Designing a minibinder against a thiamine-binding protein domain

The binder covers a surface made of one face of a helix, parts of several strands and their neighbouring loops, where exposed aromatic rings lie among polar side chains and backbone groups. The target is a thiamine-binding protein domain-containing protein from the Bacteroidota/Chlorobiota group.

Target sequence: MDEKVISAEVSFIPIETNNYFEDVNEVLQIIKNAGIQYEINSFSTIVFGEKTKVFGLLRTIFDAMDVNSKFILVAKISNTCGCKIKN

Starting minibinder sequence: GDDDRVNLTVRVRIRKGDKEVTRTLKVTGPKDKKAKQSGVLLKSKFVEVDANGNPVEVDIEISSDDPHVSAELLTAAVSAAQSVVVRYLLDN

The 92-residue binder lays a helix across this surface, flanked by strands that reach the target's Tyr20, Phe21 and Phe43. All structures here are computed, and each effect comes from comparing modelled interfaces, not from measurement. Every step alters the parent sequence, the best design so far.

How does predicted binding shift, if at all, with Ser83 to Lys in the binder's helix? It shifts sharply downward. The serine hydrogen bonds to the backbone of the target's Pro14 and rests against Tyr20. With lysine, the model cannot place the binder reliably, perhaps because a long, charged side chain does not fit there.

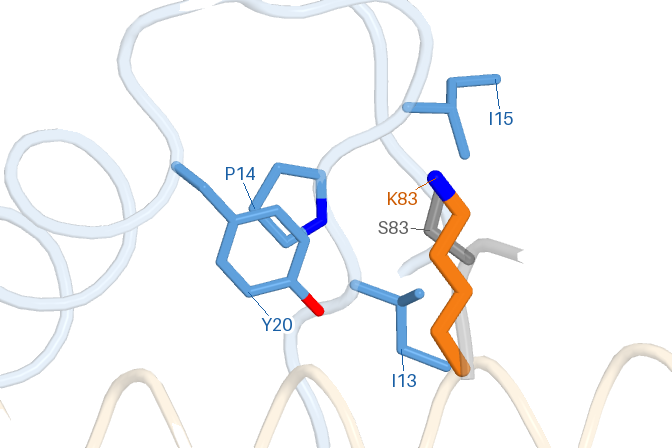
Ser83 to Lys, with the old side chain gray, the new one orange and the target's Ile13, Pro14, Ile15 and Tyr20 blue. Dashes in these pictures mark polar contacts in a single prediction; some don't hold up in repeat predictions, and the text doesn't count them.

Is Thr28 to Ser, on the binder's second strand, an improvement or a regression? Neither; it is predicted to perform on par. Threonine only grazes the target's Asn19 and Phe21, and serine still brushes Phe21, so the missing methyl group seems to matter little.

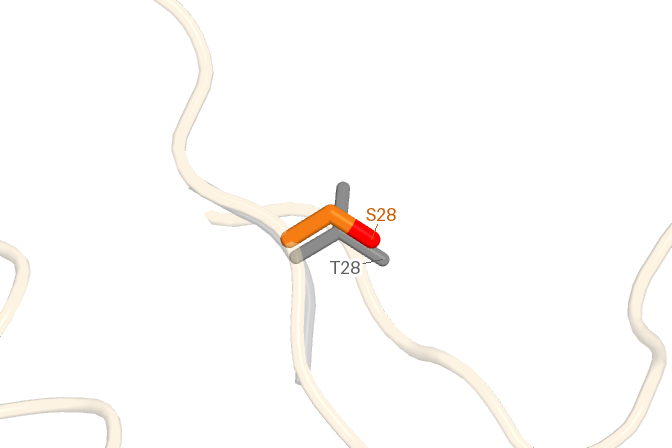
Thr28 to Ser, with no target residue near enough to draw.

Does Ser79 to Ala in the helix make a stronger binder? Yes, the model predicts so. Serine's hydrogen bond to the backbone of the target's Phe12 gives way to light contact with Phe12, Ile13, Pro14 and Val24. These nonpolar surroundings may suit a methyl group better than a hydroxyl that must shed its water. Ala79 joins the parent sequence.

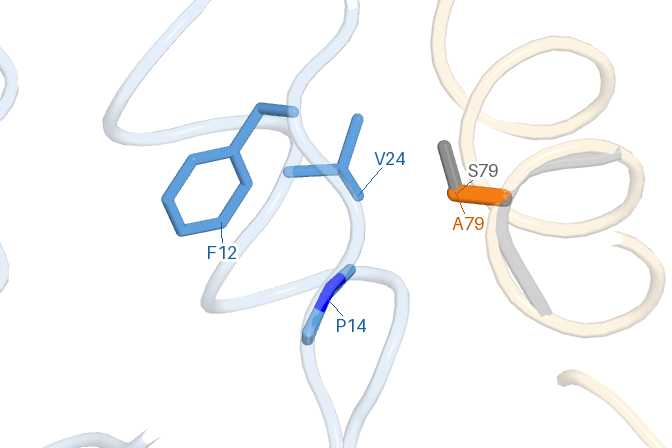
Ser79 to Ala beside the target's Phe12, Pro14 and Val24.

Which way does predicted binding move with Leu74 to Glu, also in the helix? It moves upward. Leucine hardly reaches the target's Ser42, whereas glutamate lies against it and forms a hydrogen bond, a likely better match for a polar loop. The binder's Ser83 also gains a hydrogen bond to the target's Tyr20. Glu74 is kept.

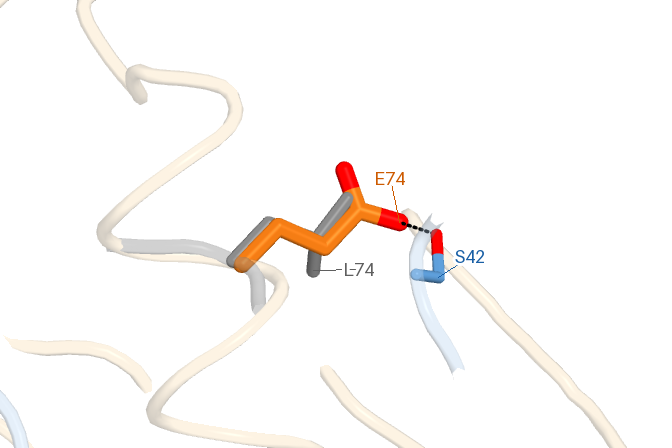
Leu74 to Glu beside the target's Ser42.

Are Leu42 to Phe and Ser44 to Tyr, together on the binder's third strand, an improvement or a regression? A predicted regression. Both old and new residues contact the target's Phe43. The phenylalanine also reaches the target's Ser42, and the binder's Gln82 now meets Phe43. The added contacts do not explain the loss, and neither swap can be singled out.

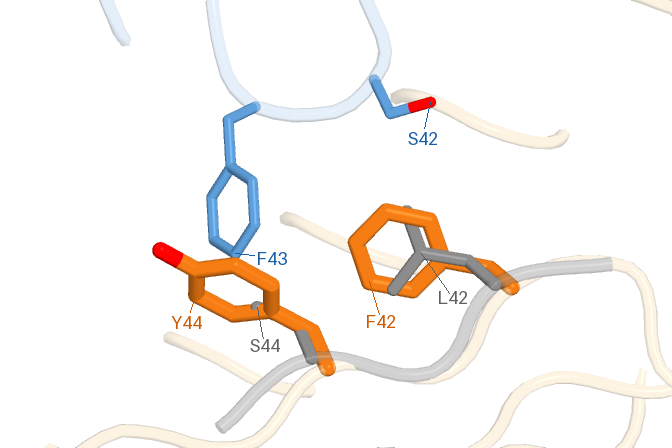
Leu42 to Phe and Ser44 to Tyr near the target's Ser42 and Phe43.

Do the strand swaps Val27 to Ala and Leu42 to Arg give a stronger binder? No, a much weaker one is predicted. Alanine loses valine's steady contact with the target's Tyr20, and arginine leaves the target's Phe43 to hydrogen bond with Ser42. The binder's Ser83 also loses its bond to Tyr20. Loosening the hold on both rings may be the cost.

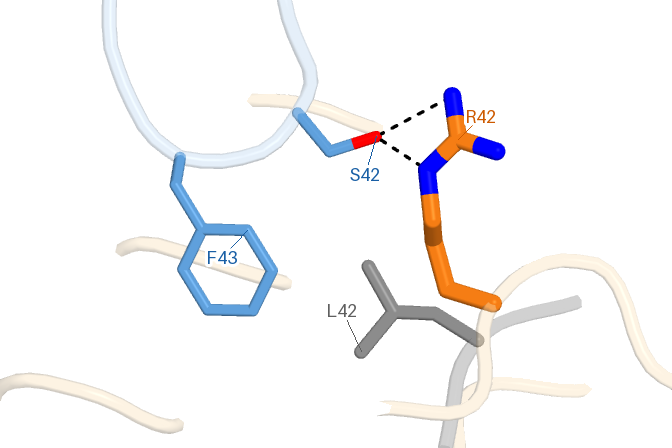
Leu42 to Arg near the target's Ser42 and Phe43.

What happens to predicted binding with Val27 to Leu on the strand and Ala80 to Phe in the helix? It falls steeply. Both original residues sit against the target's Tyr20; phenylalanine still does, but leucine scarcely reaches it. The binder's Ser83 loses its bond to the target's Pro14 backbone, suggesting that extra bulk from one or both swaps disturbs the fit.

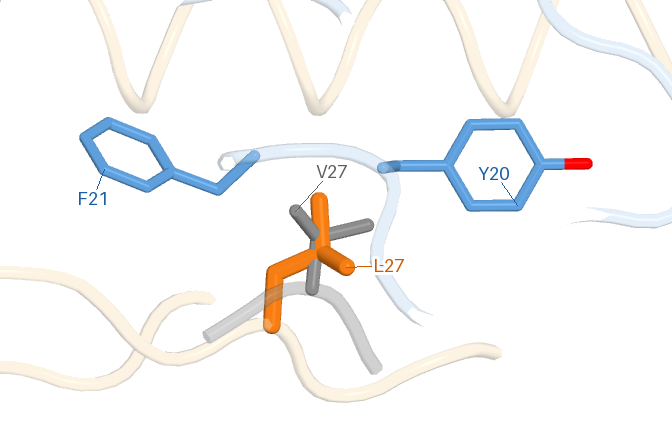
Val27 to Leu near the target's Tyr20 and Phe21.

Is Gln82 to Lys in the helix a gain or a loss? Neither; the prediction is about level. Lysine keeps glutamine's contact with the target's Ile13, leans on Phe43, and hydrogen bonds to Ser11 and the Phe43 backbone. These additions bring no clear benefit, possibly because taking a charge out of water offsets them. The swap is set aside.

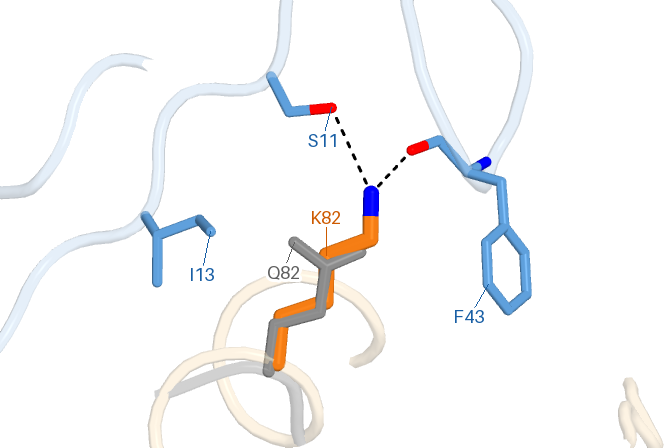
Gln82 to Lys among the target's Ser11, Ile13 and Phe43.

Does pairing Thr75 to Gln in the helix with Gln82 to Lys make a stronger binder? Yes, stronger by prediction. Threonine touches the target's Val24 and Leu28 and bonds to the Asn41 backbone. Glutamine keeps that bond, trades the nonpolar contacts for Ser42, Phe43 and Ser44 on the target's loop, and adds bonds to the Ser44 backbone and Thr45. Lysine repeats its earlier contacts. Since it changed little alone, the gain probably comes from Gln75, by itself or in concert with Lys82. Both are carried forward.

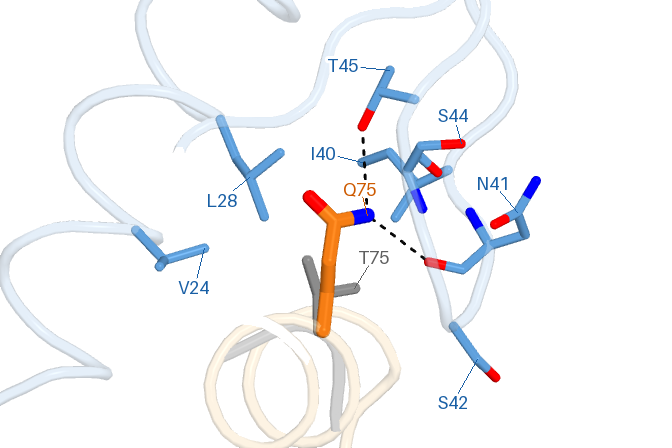
Thr75 to Gln among the target's Val24, Leu28, Ile40, Asn41, Ser42, Ser44 and Thr45.

How does predicted binding respond to the helix swaps Ala76 to Met and Ser83 to Ala? It drops a long way. Ala76 nestles against the target's Phe21 and Val24, while Ser83 bonds to Tyr20 and the Pro14 backbone. The variant has no trustworthy modelled placement. Methionine may crowd the helix, and alanine has no hydroxyl to bond with; either could be responsible.

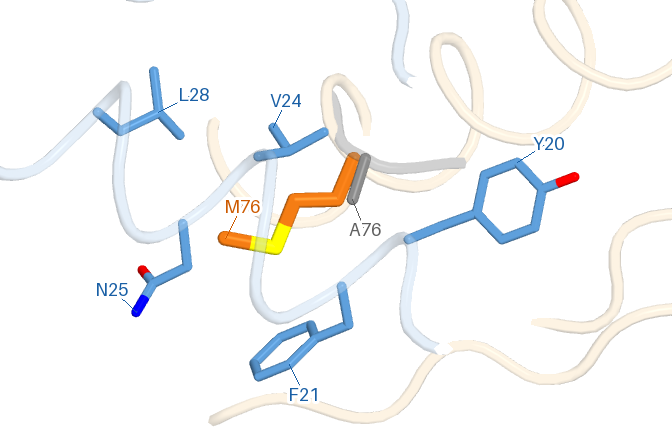
Ala76 to Met near the target's Tyr20, Phe21, Val24, Asn25 and Leu28.

Is the binder's Leu42 to Gln an improvement or a regression? Neither, according to the model. Contact with the target's Phe43 is exchanged for a hydrogen bond to its Ser42 backbone. Nearby, the binder's Ala71 and Glu72 gain contacts, Gln75 trades one for another, and Lys82 loses its bond to the Phe43 backbone. The changes appear to cancel, and leucine stays.

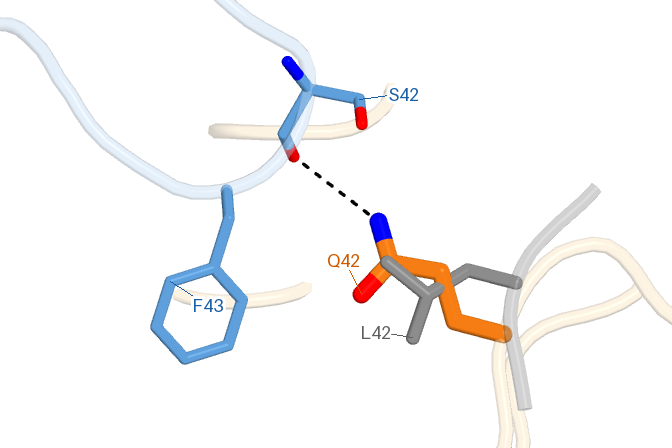
Leu42 to Gln near the target's Ser42 and Phe43.

Is the binder stronger with Thr28 to Ser on the strand and Ala71 to Leu in the helix? No, it is expected to bind about as well. Serine again just brushes the target's Phe21. Alanine only skims the target's Ile40, while leucine settles against Ile40 and Asn41, but this extra contact seems to add little.

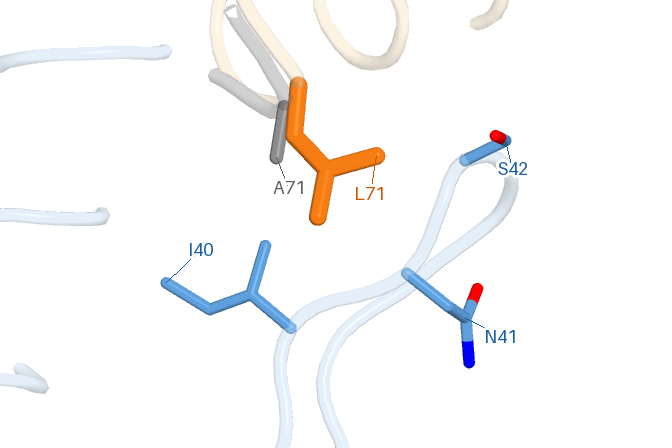
Ala71 to Leu beside the target's Ile40, Asn41 and Ser42.

Where does predicted binding go with the binder's Leu42 to Val and Lys82 to Arg? It goes up. Valine draws back from the target's Phe43, touching it and Ser42 only lightly. Arginine keeps all of lysine's contacts with the target's Ser11, Ile13 and Phe43. Its broad, flat head may bond more favorably, and valine generally suits strands, but the contacts do not reveal which swap helps. Both enter the parent sequence.

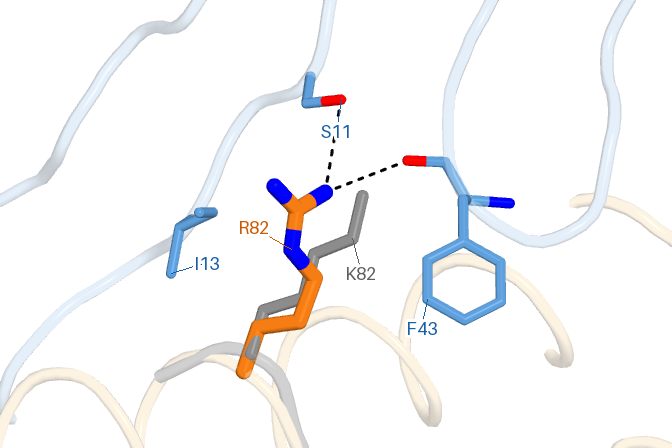
Lys82 to Arg among the target's Ser11, Ile13 and Phe43.

Is Ala76 to Lys in the helix an advance or a setback? A large predicted setback. Alanine fits against the target's Phe21 and Val24, whereas with lysine the model finds no convincing arrangement of the complex. Together with the methionine variant, this suggests little room for a long side chain, and burying a charge would add to the cost.

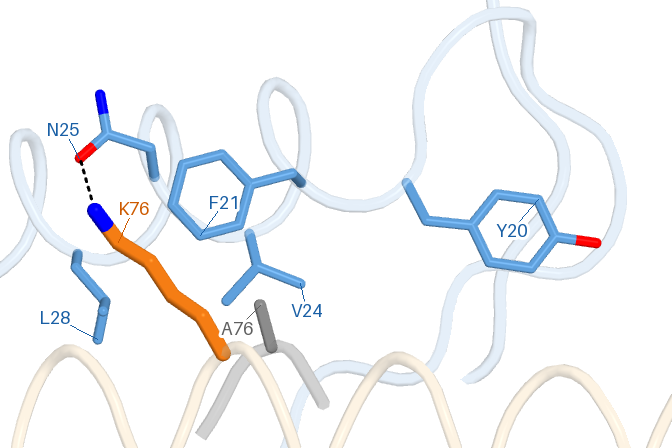
Ala76 to Lys near the target's Tyr20, Phe21, Val24, Asn25 and Leu28.

Do Ala79 to Ser and Arg82 to Gln, both starting residues of the helix, give a stronger binder? No, it is modelled as far weaker. Serine swaps light nonpolar contacts for its old bond to the target's Phe12 backbone. Glutamine retains Ile13 but loses Ser11 and Phe43. The binder's Val78 and Val86 also lose touch with the target's Ser42 and Ile15, respectively. The drop fits the earlier preference for Ala79, though both swaps may contribute.

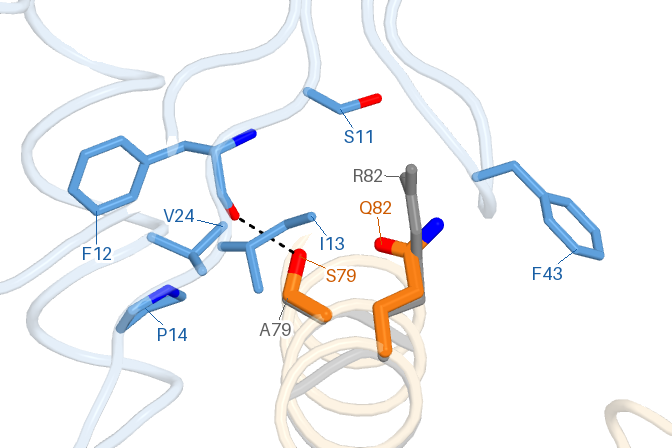
Ala79 to Ser and Arg82 to Gln near the target's Ser11, Phe12, Ile13, Pro14, Val24 and Phe43.

Does predicted binding shift with Leu25 to Phe on the binder's second strand? It stays about where it was. Leucine makes only glancing contact with the target's Tyr20, and phenylalanine makes no lasting contact at all, so this position appears peripheral.

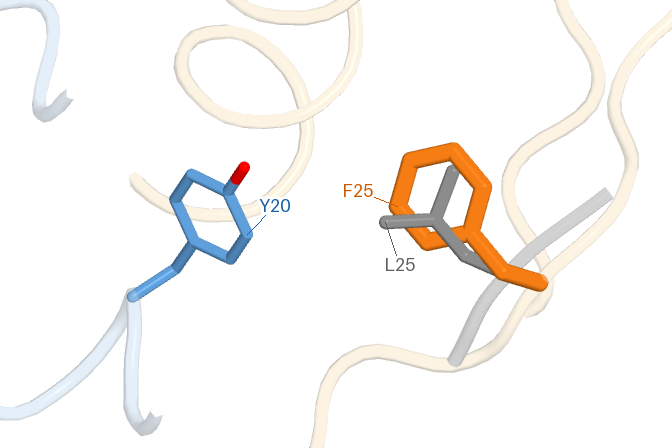
Leu25 to Phe near the target's Tyr20.

Are Gly29 to Glu on that strand and Gln75 to Glu in the helix an improvement or a regression? A major predicted regression. Glu29 presses on the target's Phe21, which glycine only grazes. Glu75 keeps contact with the target's Ser44 and the bond to Thr45, but loses both backbone bonds and its contacts with Ser42 and Phe43. The binder's Arg82 and Val86 also shed contacts. Unlike glutamine, charged glutamate cannot donate hydrogen bonds, a plausible cause, though Glu29 may share the blame.

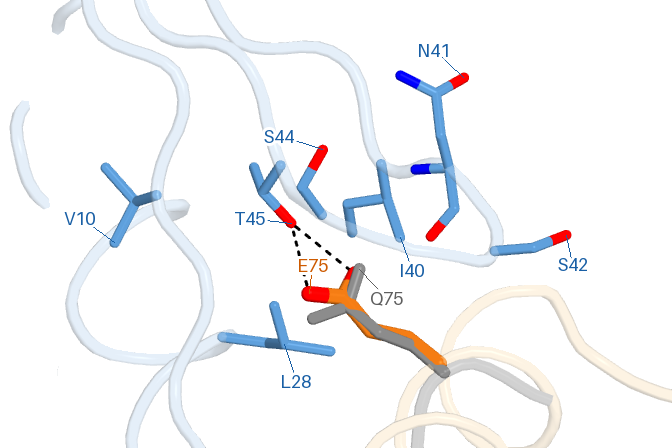
Gln75 to Glu among the target's Val10, Leu28, Ile40, Asn41, Ser42, Ser44 and Thr45.

The best design overall carries Leu42 to Val, Leu74 to Glu, Thr75 to Gln, Ser79 to Ala and Gln82 to Arg. It is predicted to bind far better than the starting design, with a confidently modelled interface.

Final sequence: GDDDRVNLTVRVRIRKGDKEVTRTLKVTGPKDKKAKQSGVLVKSKFVEVDANGNPVEVDIEISSDDPHVSAELEQAAVAAARSVVVRYLLDN

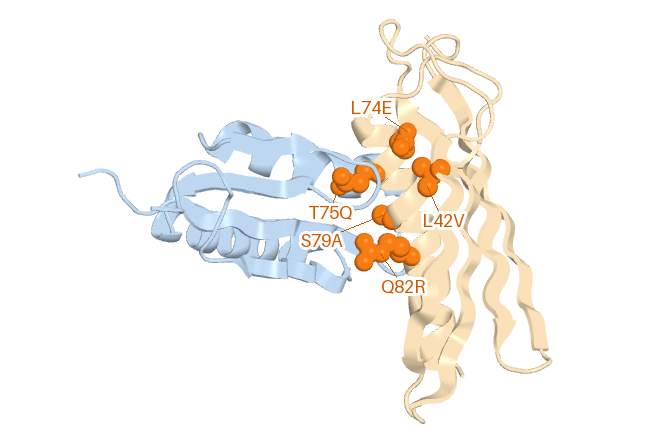
The final complex, with the target pale blue, the binder pale orange and the changed side chains as orange spheres.

Facing the target's helix and the stretch from Phe12 to Pro14, the predictions favor small binder residues: alanine at 76 against Phe21 and Val24, alanine at 79, and serine at 83 bonding to Tyr20 and the Pro14 backbone. They also favor keeping the binder's Val27 and Ala80 against Tyr20, although these were changed only alongside other swaps.

Along the target's loop from Asn41 to Ser44, they favor longer polar side chains: glutamate at binder position 74 for Ser42, neutral glutamine at 75 for the backbone and Thr45, and arginine at 82, paired with valine at 42, for Ser11 and Phe43. The salt bridges from the binder's Glu72 and Arg87 to the target's Lys32 and Glu16 remain in the final model but are untested.

The predictions argue against lysine at binder positions 76 and 83 and, less conclusively, against added bulk around the target's Tyr20, paired aromatics at binder positions 42 and 44, or an acid at 75. Swaps at the binder's 25, 28 and 71 change little, and extra contacts alone do not assure stronger predicted binding.